Shaping a minibinder against a bacterial ammonia monooxygenase

The target is a bacterial protein annotated as ammonia monooxygenase, possibly a single domain of it. Its sequence is: MTKIKLVSGTRGIYSFFCPGCGKYHTINTKDEGYKQPIWGFNGDVDKPTFTPSLAVLSVTNIANEYREMRCHSFIRDGKIQYLSDCDHALAGQTIDMIDE

The site combines an exposed strand edge, a neighbouring sheet surface and the loops around them. Our starting binder is an 81-residue minibinder: MREIRVRDRVTDDVIVRRYTVGDDTAWVTVVPRPDPDDPDPPLQRGADVRRDPDGRLTVVMRGLSPDARRALEALGLRVLD

The predicted pose of the binder on its target:
Amino acid sequence: MTKIKLVSGTRGIYSFFCPGCGKYHTINTKDEGYKQPIWGFNGDVDKPTFTPSLAVLSVTNIANEYREMRCHSFIRDGKIQYLSDCDHALAGQTIDMIDE
Amino acid sequence: MREIRVRDRVTDDVIVRRYTVGDDTAWVTVVPRPDPDDPDPPLQRGADVRRDPDGRLTVVMRGLSPDARRALEALGLRVLD
């Protein structure tokens, strides 16, 4: 089952849903015409591996409560391996990626 | 299955992107441009875009440089901090 989706019109920007953050994350795997961070990608949309790790501050503002939550993970073989420094409930756990 | 589209603005310090799926779902990322002296992957900042009652599209994100804020505004977003 496909785990990531290519952003239309890009060479290599992929999106996936992060259950820990409840938000989509994106990751850039190819030169899109600017100098930008580029992750390694195994080319497998069903069992993606990206290198190195992905670190995101997920911003929420619910009921006027502003929060930035760290989400730090490895994405390997179609699984999200959350490191223990995540600010959400899945910290330290490995889960299967959500099907797109 | 729905197409994800993107619009971007690049500043001296960050790449700002607005993503959309369908008519109403949107989010943004603010990603530092690469630093050749720091090989670690950059910390991305991500936030959902919301539609306010007055119809404006709004993102709440603090700690933005003036250029990053202007880039989000150029992408059609009201930025609250």

All the structures and binding effects here come from computation, not measurement.

The binder's fourth strand pairs, backbone to backbone, with target Ala55, Leu57 and Val59. Its first three strands cover target Val7, Ile13, Tyr24 and Thr26 and reach the target loop around Tyr34. Each mutant makes swaps in the best binder so far, the incumbent, and is compared with it.

Do methionine in place of Val10 and leucine in place of Val21 undermine what the starting binder already does well?

Prediction: No, they build on it, and both are carried forward. Met10 rests against target Tyr34 as valine did, while Leu21 reaches target Tyr24, where valine had no steady contact. That added nonpolar contact is a plausible source of the gain, though the swaps are not tested separately.

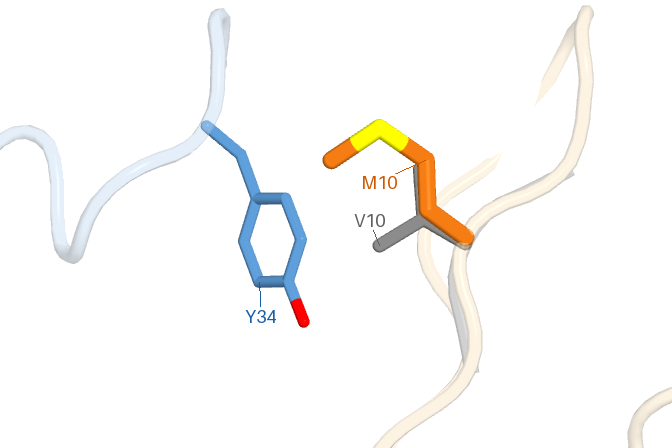
Methionine in place of Val10 beside target Tyr34, with the old side chain gray, the new one orange and the target's residues blue. Each close-up shows one of several predicted models, with close polar atoms joined by dashes; the text follows the consensus of the predictions, so the two can differ.

Compared with the incumbent, does binding improve with leucine in place of Ile4 and isoleucine in place of Arg17?

Prediction: No, computed binding declines sharply. In the incumbent, Ile4 lies against target Lys5 and Val7, and Arg17 touches target Ile13 and hydrogen-bonds to target Gln36. Isoleucine's side chain cannot make that bond, but the mutant cannot be placed reliably, so the cause stays open.

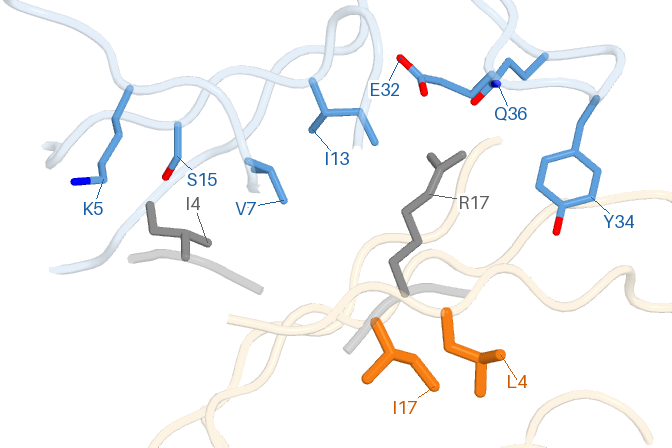
Leucine in place of Ile4 and isoleucine in place of Arg17, laid onto the incumbent's pose near target Lys5, Val7, Ile13 and Gln36.

Quick question: do aspartate in place of Glu3 and serine in place of Leu43 tighten binding?

Prediction: No, the mutant is expected to bind far worse, and its position is uncertain. Glu3 normally hydrogen-bonds to target Ser8, and Leu43 covers target Ala55, Val56 and Leu57. A small polar serine may leave that nonpolar stretch bare, and the shorter aspartate may fall short of its partner.

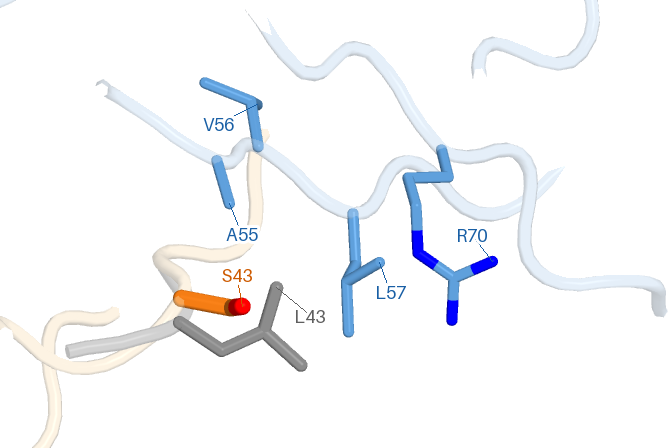
Serine in place of Leu43, with target Ala55, Val56, Leu57 and Arg70.

Would methionine in place of Asp8 and arginine in place of Tyr19 make the binder better?

Prediction: Probably not; it looks much worse. In the incumbent, Asp8 hydrogen-bonds to target Tyr34, and Tyr19 sits on target Val7, Ile13 and Thr26. A charge may suit that largely nonpolar patch poorly, though there is no dependable structure of the mutant complex to check.

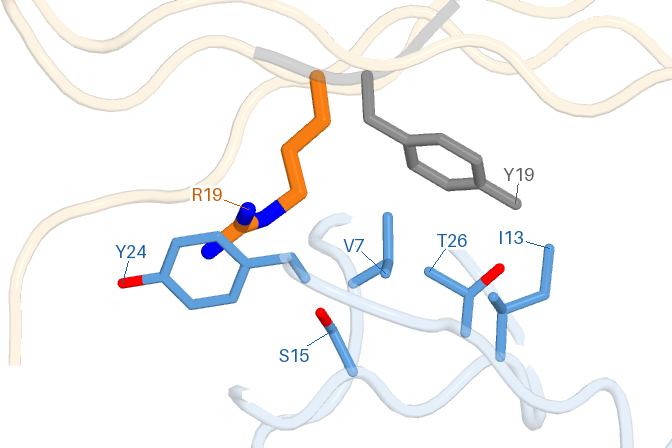
Arginine in place of Tyr19, laid onto the incumbent's pose near target Val7, Ile13 and Thr26.

Do isoleucine in place of Val6 and tyrosine in place of Ile15 undermine the incumbent?

Prediction: Yes, severely. Val6 ordinarily meets target Val7, and Ile15 meets target Gln36. Both replacements are larger, so crowding is conceivable, but no trustworthy arrangement of the two chains emerges to explain the result.

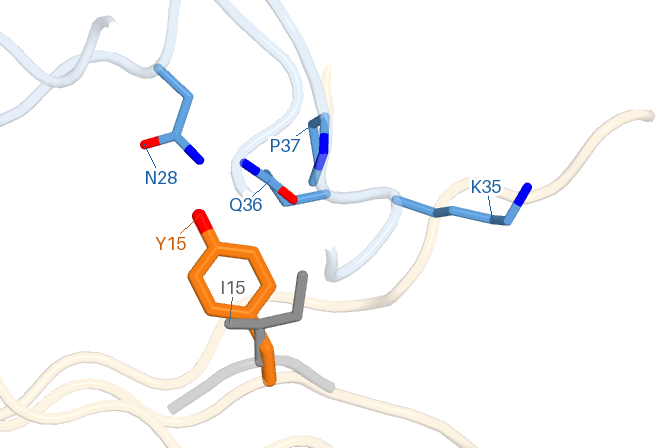
Tyrosine in place of Ile15, with target Asn28, Lys35, Gln36 and Pro37.

Set beside the incumbent, does the version with leucine in place of Arg17 and threonine in place of Trp27 bind better?

Prediction: No, modelled binding falls steeply, and the mutant finds no convincing pose. The incumbent's Trp27 spreads across target Tyr24 and Thr26, while its Arg17 reaches target Ile13 and Gln36. Threonine probably cannot cover what the broad ring does, although either swap could be responsible.

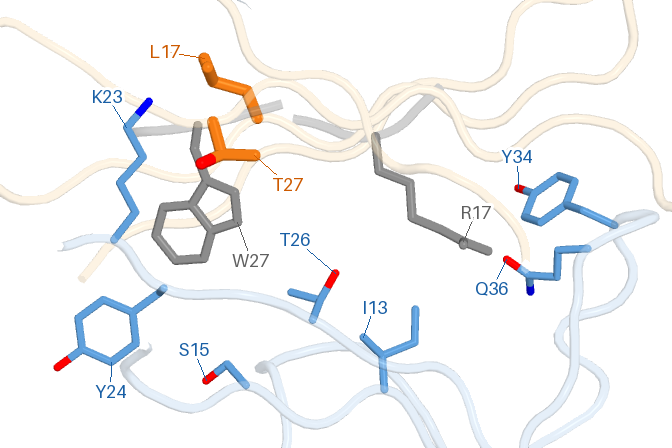
Threonine in place of Trp27 and leucine in place of Arg17, with target Ile13, Tyr24, Thr26 and Gln36.

Do arginine in place of Met1 and tryptophan in place of Arg33 help the binder hold the target?

Prediction: No, predicted binding is far worse. Trp33 leans on target Lys35 and Gln36, where arginine only grazed the lysine, but Arg1 gives up methionine's contacts with target Lys5 and Glu100. Binder Tyr19 also loses target Ile13, and binder Trp27 loses target Thr26, suggesting a wider disturbance.

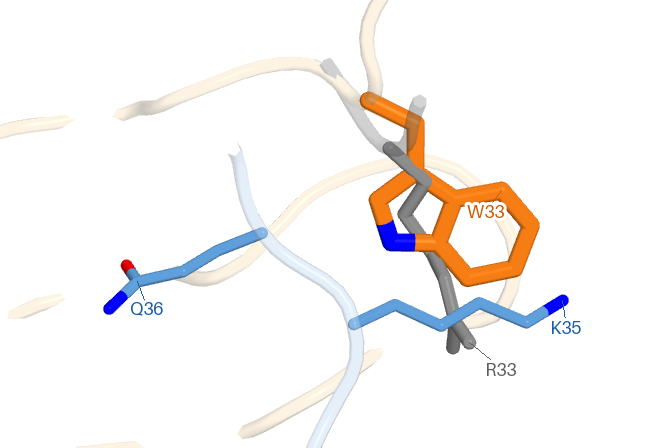
Tryptophan in place of Arg33, with target Lys35 and Gln36.

Would alanine in place of Asp8 and phenylalanine in place of Tyr19 improve the binder?

Prediction: Probably, yes, and this mutant becomes the incumbent. Phe19 keeps the ring on target Val7, Ile13 and Thr26 without tyrosine's hydrogen bond to the threonine. Ala8 drops aspartate's bond to target Tyr34 and merely brushes it. Elsewhere, binder Ala47 gains contact with target Val59. Perhaps the lost bonds contribute little, since polar groups must shed water to form them.

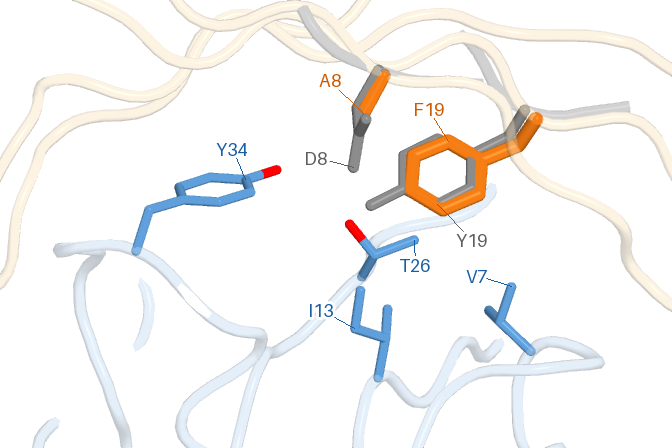
Phenylalanine in place of Tyr19 and alanine in place of Asp8, with target Val7, Ile13, Thr26 and Tyr34.

Do valine in place of Met10 and glutamine in place of Gly46 undermine the incumbent's strengths?

Prediction: No, they add to them, and both are kept. Position 10 returns to its original residue, still against target Tyr34. Gln46 preserves glycine's backbone bonds to target Leu57 and Val59, while its side chain lies on target Val56 and hydrogen-bonds to target His25 and the backbone of target Tyr24. Filling the space beside the paired strands seems the likelier contribution.

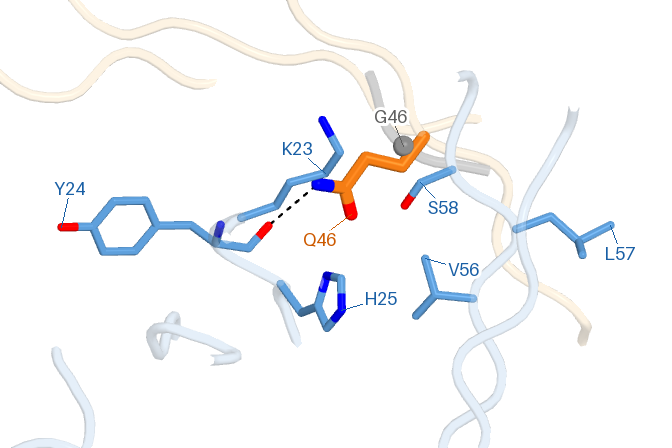
Glutamine in place of Gly46, with target Tyr24, His25, Val56 and Leu57.

Relative to the incumbent, is binding improved by arginine in place of Gln46 and glutamate in place of Val60?

Prediction: No, computed binding is on a par, so the incumbent stays. Arg46 still covers target Val56 and adds target Ser58, but loses the bond to target His25 and brings its positive charge near target Lys23. Glu60 remains against target Tyr66 and adds a hydrogen bond to target Asn61. Gains and costs may cancel.

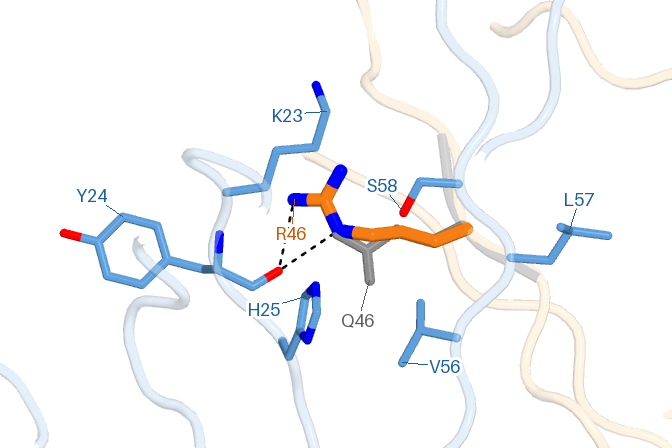
Arginine in place of Gln46, with target Lys23, His25, Val56 and Ser58.

Briefly, do asparagine in place of Arg17 and tryptophan in place of Leu43 strengthen binding?

Prediction: No, expected binding stays about the same, and neither is kept. Asn17 loses arginine's contacts with target Ile13 and Asn28. Trp43 covers the same stretch as leucine and extends to target Arg70 and His72. One swap may offset the other, or both may matter little.

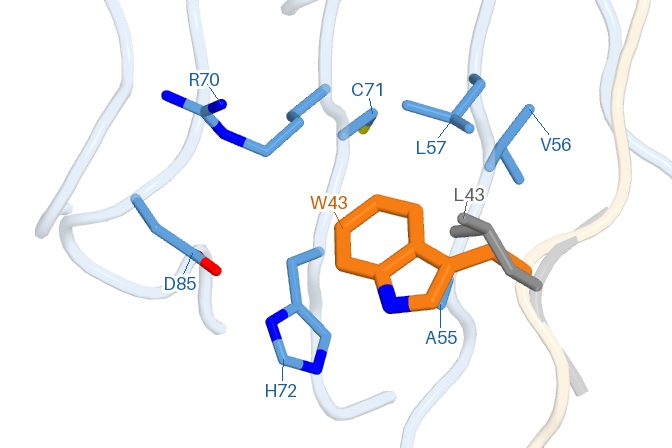
Tryptophan in place of Leu43, with target Ala55, Val56, Leu57, Arg70 and His72.

Would tyrosine in place of Phe19 and lysine in place of Gln44 make a better binder?

Prediction: Probably not; it looks unchanged, and the incumbent stands. Both new side chains add a hydrogen bond to target Thr26, and Lys44 retains glutamine's strand pairing and contact with target Trp39. However, binder Trp27 loses touch with that threonine. Extra hydrogen bonds need not bring a net gain.

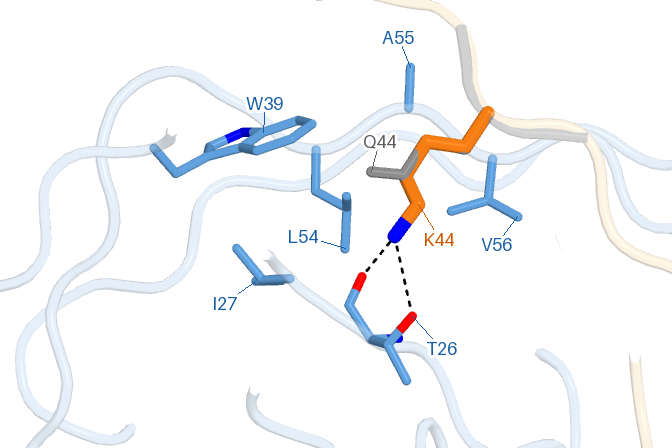
Lysine in place of Gln44, with target Thr26, Trp39 and Ala55.

Do arginine in place of Leu21 and glycine in place of Asp40 undermine what the incumbent does well?

Prediction: No, the mutant keeps pace without replacing it. Arg21 lies against target Tyr24 as leucine does and adds a hydrogen bond, so its long side chain may be doing a similar job. Neither residue at binder position 40 engages the target consistently.

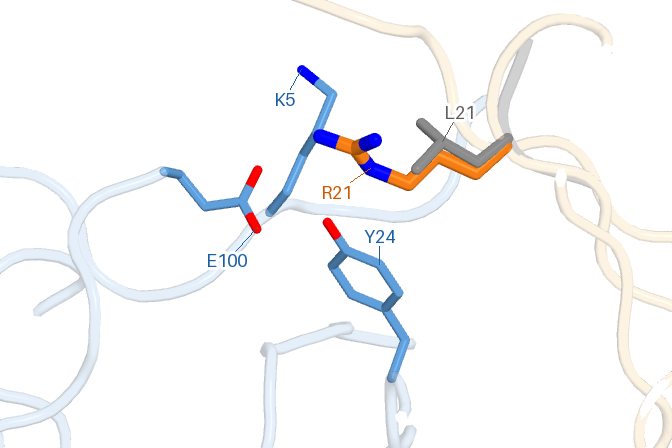
Arginine in place of Leu21, with target Lys5, Tyr24 and Glu100.

Against the incumbent, does binding improve with valine in place of Phe19 and tyrosine in place of Trp27?

Prediction: No, modelled binding drops a long way. Val19 reaches only target Thr26, abandoning target Val7 and Ile13, and Tyr27 keeps target Tyr24 but loses the threonine. Shrinking both side chains apparently leaves too much of this surface uncovered, though we cannot divide the cost between them.

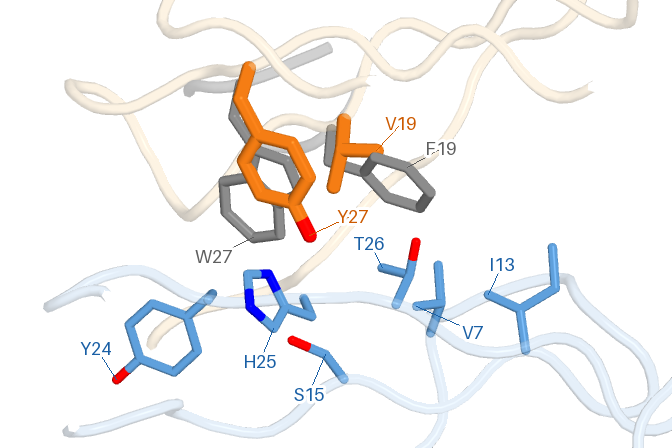
Tyrosine in place of Trp27 and valine in place of Phe19, with target Val7, Ile13, Tyr24 and Thr26.

Do phenylalanine in place of Arg45 and valine in place of Ala47 give a tighter grip?

Prediction: No, the predicted grip is much weaker. Phe45 settles against target Leu57 but forfeits arginine's salt bridge to target Glu68. Val47, although larger than alanine, only skims target Val59. The missing charge pair and a poorer fit along the strand are both reasonable suspects.

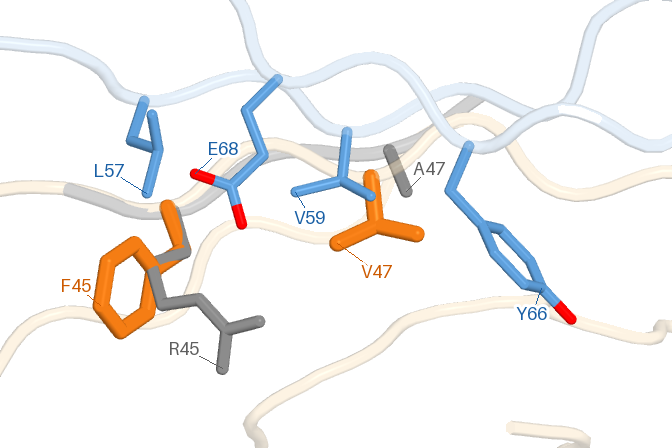
Phenylalanine in place of Arg45 and valine in place of Ala47, with target Leu57, Val59, Tyr66 and Glu68.

Would the binder benefit from asparagine in place of Arg17 and leucine in place of Gln46?

Prediction: Probably not; it looks much the same, and neither swap is adopted. Asn17 leaves target Ile13 and Asn28 and just grazes target Tyr34. Leu46 lacks glutamine's side-chain hydrogen bonds but keeps the strand pairing and the contact with target Val56. Glutamine, arginine and leucine all share that contact, which suggests it matters more than the polar tip.

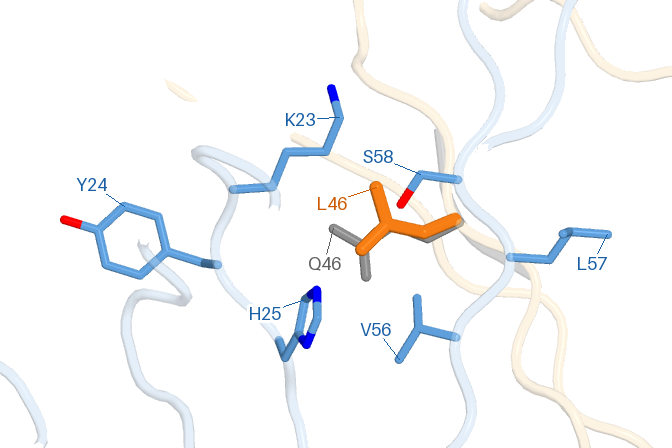
Leucine in place of Gln46, with target Tyr24, His25, Val56 and Leu57.

Is the incumbent undermined by histidine in place of Arg2 and methionine in place of Leu21?

Prediction: No, the mutant holds level, and the incumbent remains. His2 loses the backbone hydrogen bond to target Lys5 and scarcely meets it, while Met21 takes over leucine's contact with target Tyr24. That ring seems to accept several longer side chains.

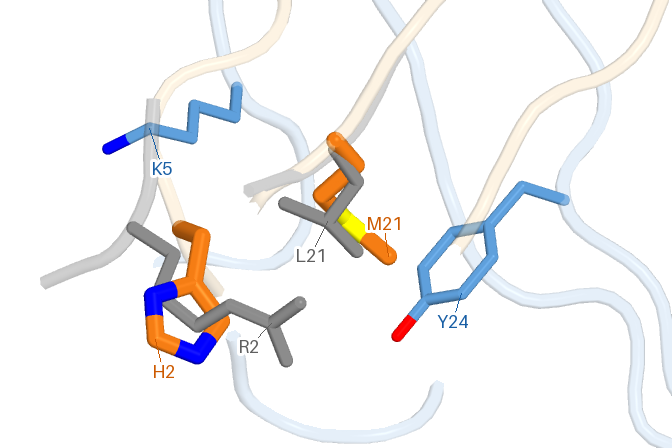
Methionine in place of Leu21 and histidine in place of Arg2, with target Lys5 and Tyr24.

Compared with the incumbent, is binding better with tryptophan in place of Pro42 and phenylalanine in place of Ala47?

Prediction: No, computed binding is far poorer. Trp42 keeps proline's contacts with target Pro37 and Trp39 and adds target Ile38 and Pro52, and Phe47 still meets target Val59. These local contacts do not explain the decline. Binder Ala8 and Arg33 both lose contacts with target Tyr34, so the added bulk may shift the fit elsewhere.

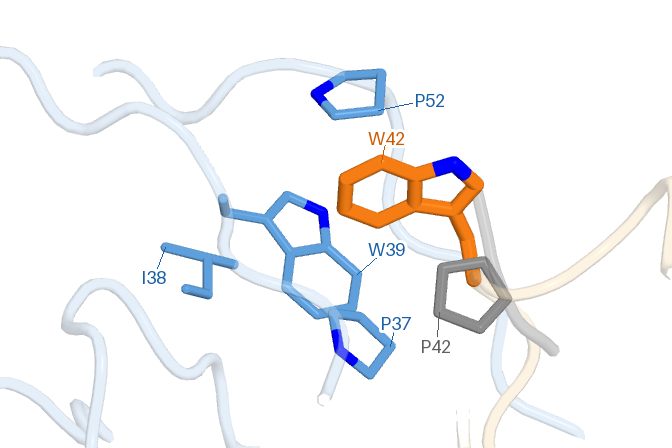
Tryptophan in place of Pro42, with target Pro37, Ile38, Trp39 and Pro52.

The best design overall differs from the start by Ala8, Phe19, Leu21 and Gln46. It is predicted to be far better than the start, with a confidently modelled interface. Its sequence is: MREIRVRARVTDDVIVRRFTLGDDTAWVTVVPRPDPDDPDPPLQRQADVRRDPDGRLTVVMRGLSPDARRALEALGLRVLD

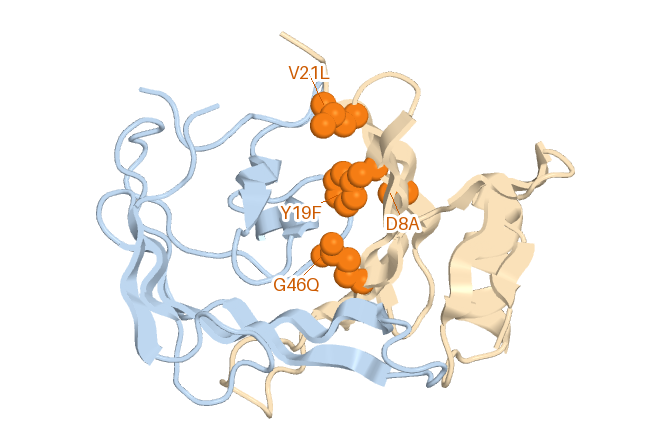
The whole final complex, with the target pale blue, the binder pale orange and the side chains that differ from the start as orange spheres.

What, then, does this target want? Because the swaps come in pairs, lessons about single positions are inferences. The predictions favor a binder strand whose positions 44 and 46 pair with the backbone of target Ala55, Leu57 and Val59. Around that pairing, they favor a sizeable nonpolar residue at binder position 43, arginine at 45 facing target Glu68, a side chain at 46 long enough to cover target Val56, and a small alanine at 47.

On the neighbouring surface, they favor an aromatic ring at binder position 19 over target Val7, Ile13 and Thr26, with the hydroxyl optional. Beside it they prefer tryptophan at binder position 27 and a side chain at 21 that reaches target Tyr24, whether leucine, methionine or arginine.

The changes to avoid are those found in the much poorer mutants: shrinking the binder's rings at 19 and 27, putting a charge at 19 or serine at 43, removing the salt bridge at 45, or adding bulk at 42 and 47. Branched nonpolar residues at 17, and the swaps tried at 1, 3, 4, 6, 15 and 33, also call for caution. Above all, the predictions favor keeping the strands paired and the target's nonpolar surfaces covered by side chains that fit.